Q: The target is a NUDIX hydrolase from an unclassified Bacillus: MNNSIVLVVSVSIIRDEKILMIEENRPFAINKWNFPSGRIEKNEKIIVAAIREVKEETGLDVTLNHTTGVYNFTSDSNDQVILFHFIGEITDAEVNLGEEEIIDFKWINSAAILAMSDETLRNAKVIKQITNNILHKNFFSTAIFNKELLLH

The starting binder is a nanobody, numbered sequentially along its chain: DVQLVESGGGLVQAGGSLRLSCAASGFTLEVDYEYWGRQAPGKGREWVSGIDDDTGSKAYASSVKGRFTISRDNAKNTLYLQMNNLKPEDTALYYCVKIVVDTSSGLGEARYFPYWGQGTQVTVSS

Folding the sequences together gives this model.
Amino acid sequence: MNNSIVLVVSVSIIRDEKILMIEENRPFAINKWNFPSGRIEKNEKIIVAAIREVKEETGLDVTLNHTTGVYNFTSDSNDQVILFHFIGEITDAEVNLGEEEIIDFKWINSAAILAMSDETLRNAKVIKQITNNILHKNFFSTAIFNKELLLH
Amino acid sequence: DVQLVESGGGLVQAGGSLRLSCAASGFTLEVDYEYWGRQAPGKGREWVSGIDDDTGSKAYASSVKGRFTISRDNAKNTLYLQMNNLKPEDTALYYCVKIVVDTSSGLGEARYFPYWGQGTQVTVSS
């Protein structure tokens, strides 16, 4: 049983009280819904990783304005995941899916996400934990992310 | 208007060198970070190298460290990527990104958002 630790960013983009979700078709996530998310690359700033993953998966230029914090969980692929979650906003732009493994998208409110079957969600428990924090406006300043001291 | 314009791409043989430029204009908000990314055919976007605008600290992806050098000419408002010892796997569309920050709300809040260039193609033949 492989039990590695991975570092991930995730962004909930909110427009008109709805949150963007994308449908994935990847190993361990066949036809499952998720927020835009991905791994932080070595030497990459956390904020940069979050913006890059949104652009890669959705084509959107997201503004990050808050965080709901850090999430620690065992993924469906049996990795320990440390996830940094951000709240994002966009101007009037359309989603343009940029990866073949991202097959659909939808804008959906918090209550409807909480009502989705766990089998339709990638890592359903953490998706619903995040969604509960969004519903209750448990938003924190991005200032909790101190200046990064990455070395060359 | 904010503009980022990349140049310097082209066709080069393996082992060769290219220097990419990203000329910037129209920025009114503080630039926090700037970087080069690339996208190979059929693959996702990859962060390549970045520079912190405050400290000048530079970072590189493992795949390019020792071969690529990022630099900035503040007088020309231009970001550079010197690419040496190029390999066929470096073939990609290279684009620059500037992350701006708006701290005008006070209370330690910051809003981070990107400006993206259109990219310049680099093709490395064997």

A: Every structure and outcome here comes from computer prediction, not from measurement.

Q: Would I regret ordering p.Val31Ile/p.Gly108Arg/p.Phe113Ser?

A: No, predicted binding improves, and this becomes the parent sequence. In CDR3, Ser113 hydrogen-bonds to the target's Thr63, where phenylalanine only rested, and Arg108 gains a backbone hydrogen bond to target Ser141. Residue 31 makes no lasting contact either way. The polar pairings may help, but no edit is isolated.

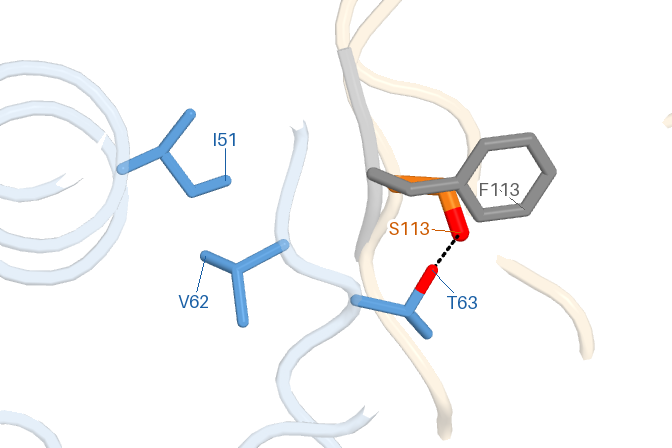
Binder p.Phe113Ser near target Ile51, Val62 and Thr63, with the old side chain gray, the new orange and target residues blue. Each close-up shows one of several predicted models, with close polar atoms joined by dashes; the text counts only contacts that most of the models share.

Q: Does p.Val100Ala/p.Arg108Asn/p.Ser113Phe weaken or strengthen binding?

A: It weakens predicted binding. The hydrogen bonds just gained with the target's Thr63 and Ser141 disappear, a plausible cause. Binder residue 100 has no stable contact before or after.

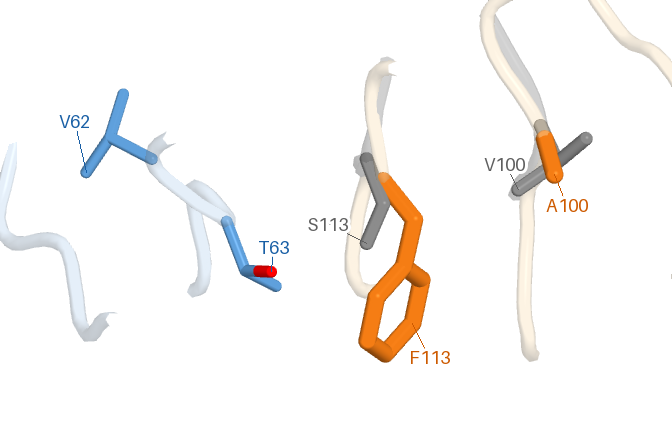
Binder p.Ser113Phe and p.Val100Ala, with target Val62 and Thr63.

Q: Is p.Glu109Gln/p.Tyr112Glu/p.Pro114Trp an improvement?

A: No, a large predicted regression, with no reliable placement. In the parent sequence, Tyr112 lies against the target's Ile47 and Thr142 and pairs backbones with its Leu64. Pro114 meets target Ile51 and Asp61, and Glu109 hydrogen-bonds to target His66. Added charge and bulk may disrupt this close fit.

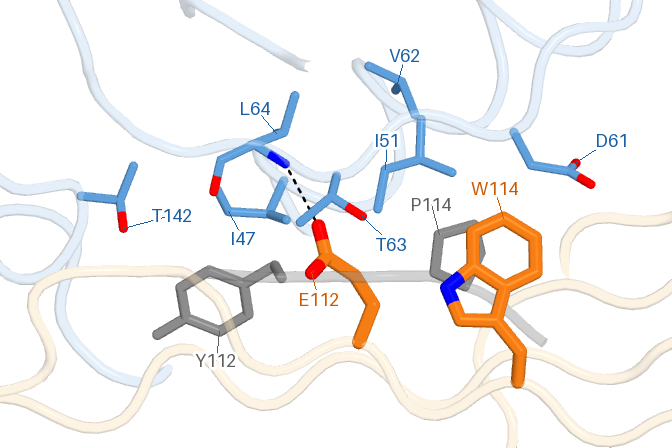
Binder p.Tyr112Glu and p.Pro114Trp, with target Ile47, Asp61, Leu64 and their neighbors.

Q: Is p.Asp54Trp/p.Tyr112Asn/p.Ser113Asp predicted to bind more strongly?

A: No, far more weakly, and its position is uncertain. It gives up the Tyr112 ring, the serine that bonds to target Thr63, and the CDR2 acid that forms a salt bridge with target Lys147.

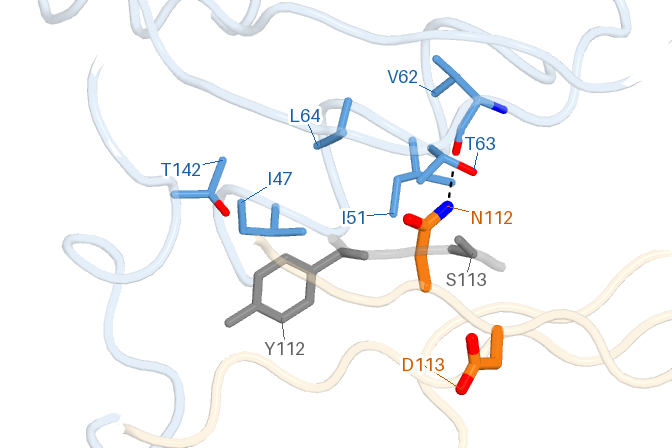
Binder p.Tyr112Asn and p.Ser113Asp, with target Ile47, Thr63 and Leu64.

Q: Good or bad for binding: p.Asp52Arg/p.Tyr112Thr/p.Ser113Lys?

A: Very bad, by prediction, and no dependable complex emerges. Binder Asp52 also pairs with the target's Lys147, which arginine could repel. Threonine offers less surface than tyrosine to target Ile47, and lysine replaces the Thr63-bonding serine.

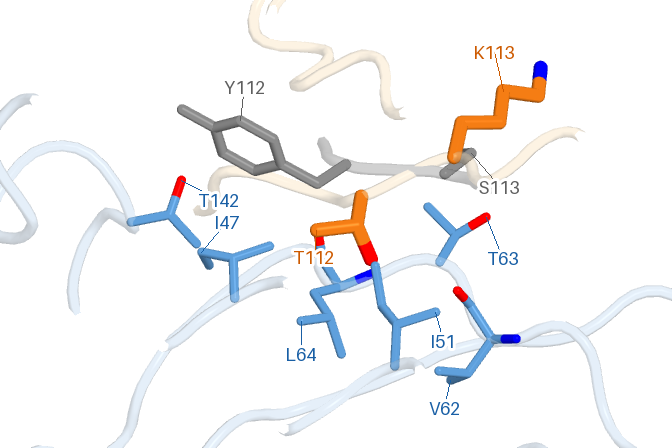
Binder p.Tyr112Thr and p.Ser113Lys, overlaid on the parent sequence's pose, with target Ile47, Thr63 and Leu64.

Q: Is binding better after p.Asp54Glu/p.Arg108Gly/p.Tyr112Glu, or not?

A: It is predicted to be worse. Glu54 keeps the salt bridge to target Lys147, and Gly108 the backbone bond to target Ser141. Glu112 still meets the target's Ile47 and Leu64 but loses Thr142. That points toward the missing ring, while showing that glutamate here need not prevent docking.

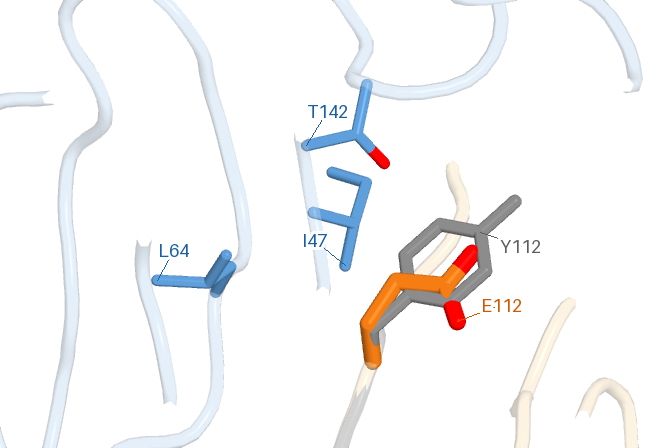
Binder p.Tyr112Glu, with target Ile47, Leu64 and Thr142.

Q: Would I regret ordering p.Tyr33Trp/p.Asp52Gln/p.Arg108Asn?

A: Probably; predicted binding falls. In CDR1, Trp33 covers the target's Lys45 and Val48 as tyrosine did, and Asn108 keeps the bond to target Ser141. Gln52 trades a salt bridge with target Lys147 for a hydrogen bond to Lys45, and binder Asp32 loses Lys147 too. Reduced charge pairing may be the cost.

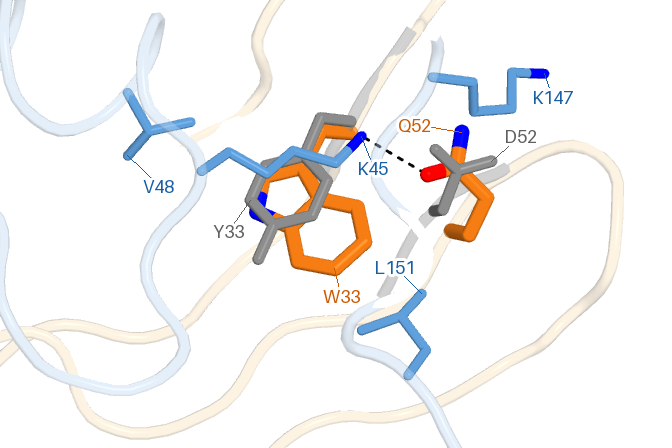
Binder p.Tyr33Trp and p.Asp52Gln, with target Lys45, Val48, Lys147 and Leu151.

Q: Does p.Asp32Glu/p.Ile99Trp/p.Arg108Gly weaken or strengthen binding?

A: It greatly weakens modelled binding. Ile99 touches the target's Ile51, whereas Trp99 also reaches its Asp61 and Val62, and the binder shifts. Glu32 keeps target Lys45 but loses Lys147, while Gly108 retains its backbone bond. Tryptophan may be too bulky, though the contacts don't settle this.

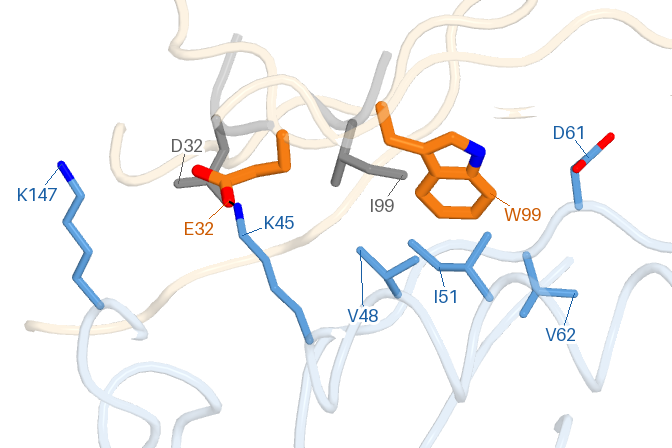
Binder p.Ile99Trp and p.Asp32Glu, with target Lys45, Ile51, Asp61, Val62 and Lys147.

Q: Does p.Asp32Phe/p.Ser57Val/p.Leu107Gly represent an improvement?

A: Yes, a predicted improvement, and the new parent sequence. Residue 32 exchanges salt bridges with the target's Lys45 and Lys147 for ring contact with its Lys45, Ile47 and Val48, a surface whose hydrocarbon suits phenylalanine. Binder residues 57 and 107 remain peripheral. The binder shifts, and its Tyr35 leaves target Val48 for Lys55 and Asp61. The previous variant makes that move too, so it cannot alone explain the gain.

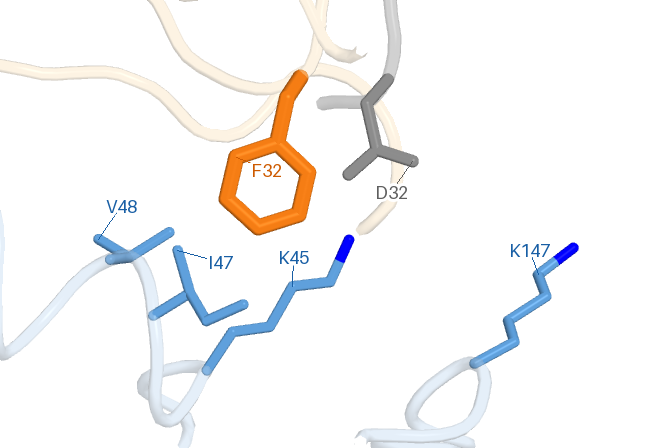
Binder p.Asp32Phe, with target Lys45, Ile47, Val48 and Lys147.

Q: Is p.Val57Leu/p.Arg111Val/p.Tyr112Glu predicted to bind more strongly?

A: No, much more weakly, without a trustworthy pose. Valine cannot replace Arg111's salt bridge to the target's Glu89, and the neighboring ring is removed as well. Those seem likelier causes than changing Val57, which only grazes target Asn43.

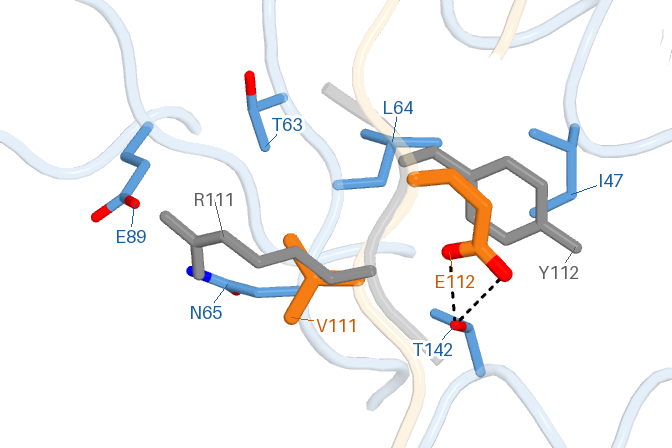
Binder p.Tyr112Glu and p.Arg111Val, with target Ile47, Thr63, Glu89 and Thr142.

Q: Good or bad: p.Phe32Gly/p.Asp52Asn/p.Ala110Val?

A: Very bad in the prediction, which cannot place the binder with confidence. Glycine removes the new ring, and asparagine neutralizes Asp52, now paired with target Lys45. Ala110 makes backbone bonds with the target's Ser141 and Thr142 and touches its Ala143, so branched valine may crowd that spot.

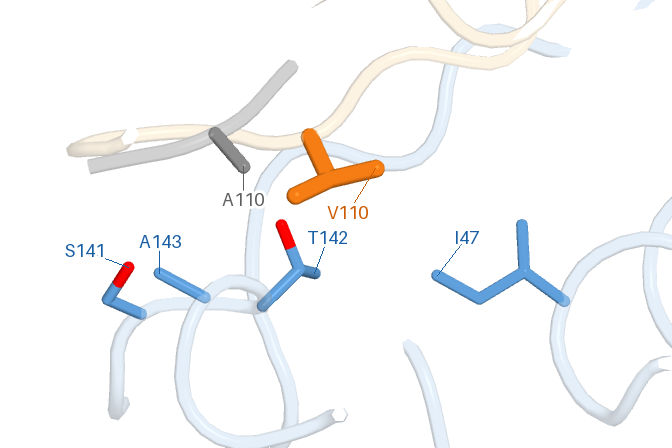
Binder p.Ala110Val, with target Ile47, Ser141, Thr142 and Ala143.

Q: Is binding better after p.Tyr33Met/p.Glu34Ser/p.Glu109Ala?

A: Better, as predicted, so this becomes the parent sequence. Flexible, nonpolar Met33 reaches the target's Ile51 as well as the Val48 that tyrosine touched. Ala109 makes backbone hydrogen bonds with target Thr142 and Ala143, where glutamate merely skimmed the surface. Residue 34 has no persistent contact, but framework Gly44 and Arg45 gain backbone bonds to target Asn96. The edits share the credit.

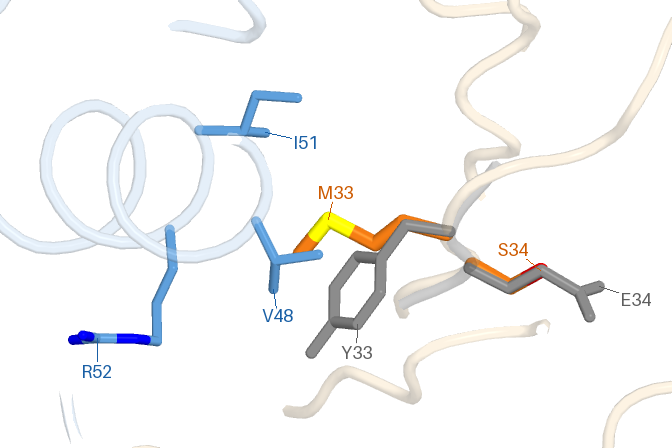
Binder p.Tyr33Met and p.Glu34Ser, with target Val48, Ile51 and Arg52.

Q: Would I regret ordering p.Ile31Val/p.Met33Tyr/p.Pro114Ala?

A: Probably; predicted binding drops sharply. Tyr33 loses target Ile51, and Ala114 only brushes the target's Asp61, Val62 and Thr63, against which proline fits closely. The framework bonds to target Asn96 also go, while residue 31 stays uninvolved. Proline may both fill space and stiffen the loop.

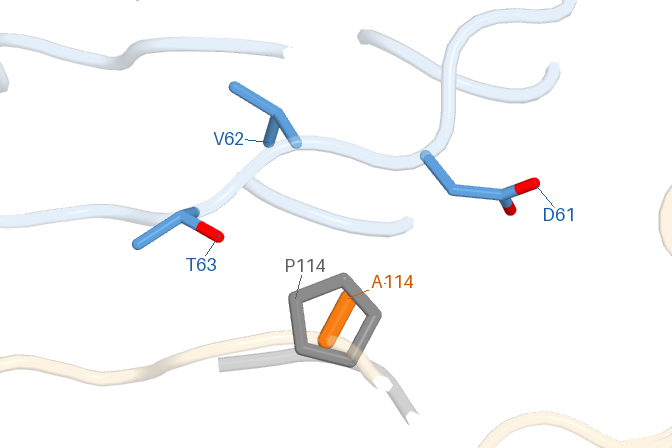
Binder p.Pro114Ala, with target Asp61, Val62 and Thr63.

Q: Does p.Phe32Glu/p.Ala109Ser/p.Ser113Arg weaken or strengthen binding?

A: Neither; predicted binding holds about steady, and the parent sequence stays. Glu32 gives up the ring's contacts and sits near the like-charged target Glu148, and Ser109 loses alanine's backbone bonds. Arg113 lies against target Thr63, which serine by now hardly reaches. It might compensate, but the contacts don't readily explain this tolerance.

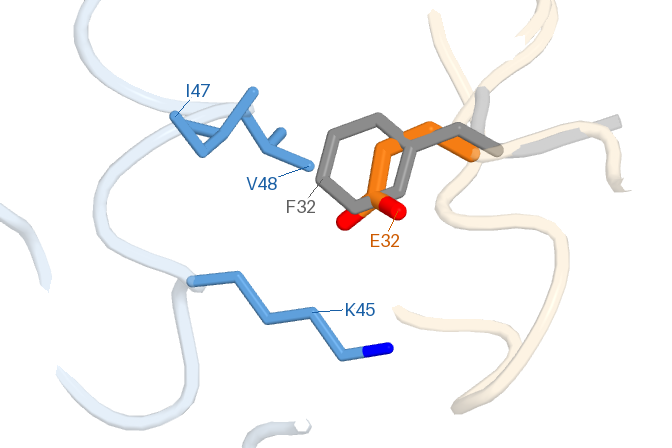
Binder p.Phe32Glu, with target Lys45, Ile47 and Val48.

Q: Is p.Val57Asn/p.Arg111Asp/p.Tyr112Leu an improvement?

A: No, a severe predicted regression, with docking left uncertain. Arg111 lies along the target's Asn65 and pairs with its Glu89, which aspartate could repel. Leucine stays hydrophobic but lacks tyrosine's flat face for target Ile47. Binder Val57 contributes only glancing contact.

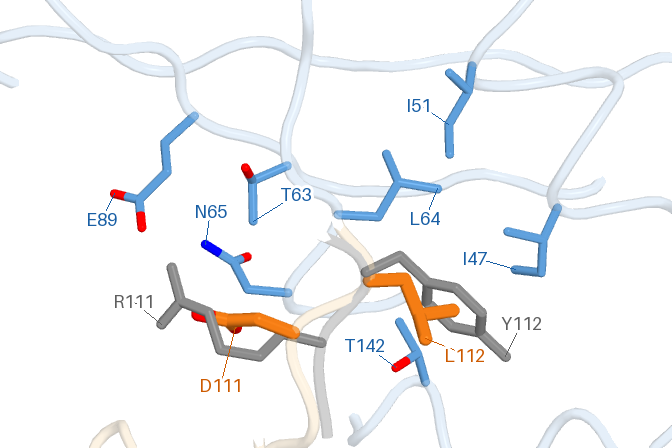
Binder p.Tyr112Leu and p.Arg111Asp, with target Ile47, Leu64, Asn65 and Glu89.

Q: Is p.Asp52Met/p.Val97Asn/p.Tyr112Gln predicted to bind more strongly?

A: No, far more weakly, again with no reliable arrangement. Methionine cannot keep Asp52's salt bridge with target Lys45, and glutamine offers a polar group to the target's greasy Ile47. Val97 scarcely meets target Asp61, so any effect there may be indirect.

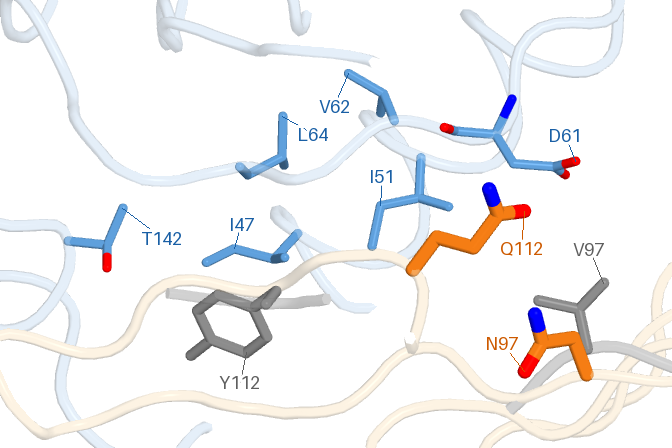
Binder p.Tyr112Gln and p.Val97Asn, overlaid on the parent sequence's pose, with target Ile47, Asp61 and Leu64.

Q: Which design comes out best?

A: The one that combines p.Val31Ile/p.Gly108Arg/p.Phe113Ser, p.Asp32Phe/p.Ser57Val/p.Leu107Gly and p.Tyr33Met/p.Glu34Ser/p.Glu109Ala. It is predicted to bind far better than the start, with a confidently modelled interface.

Its sequence is: DVQLVESGGGLVQAGGSLRLSCAASGFTLEIFMSYWGRQAPGKGREWVSGIDDDTGVKAYASSVKGRFTISRDNAKNTLYLQMNNLKPEDTALYYCVKIVVDTSSGGRAARYSPYWGQGTQVTVSS

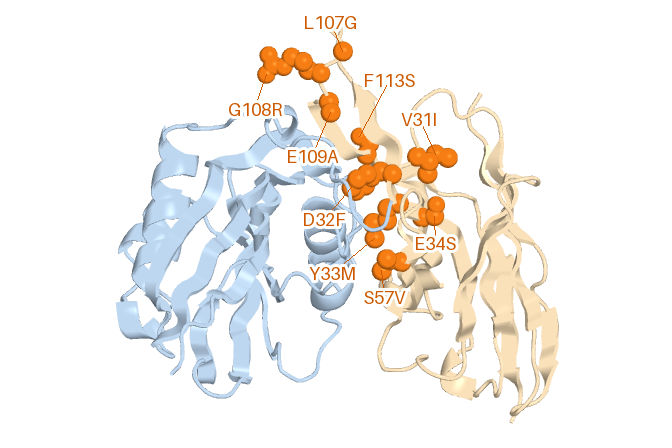
The whole final complex, with the target pale blue, the binder pale orange and side chains that differ from the start as orange spheres.

Q: What does this target want from a binder?

A: The predictions favor nonpolar cover for the target helix carrying Ile47, Val48 and Ile51, supplied by the binder's Phe32, Met33, Ile99 and Tyr112. Every variant replacing Tyr112 fares worse, although each carries other edits too. Positions 32 and 113 seem more forgiving.

CDR3 appears to do best with small residues at 109 and 110, whose backbones bond to the target's Thr142 and Ala143, and with Pro114 against target Asp61 through Thr63. Complementary charges flank these contacts: binder Asp52 and Asp54 face target Lys45, and binder Arg111 faces target Glu89. Binder Tyr35 and framework Arg45 hold target Asp61, while Trp47 lies against the target helix.

With the caution that edits always come in groups, the predictions argue against losing the ring at 112, removing or reversing the charges at 52 and 111, replacing Pro114, and adding bulk at 99 or 110.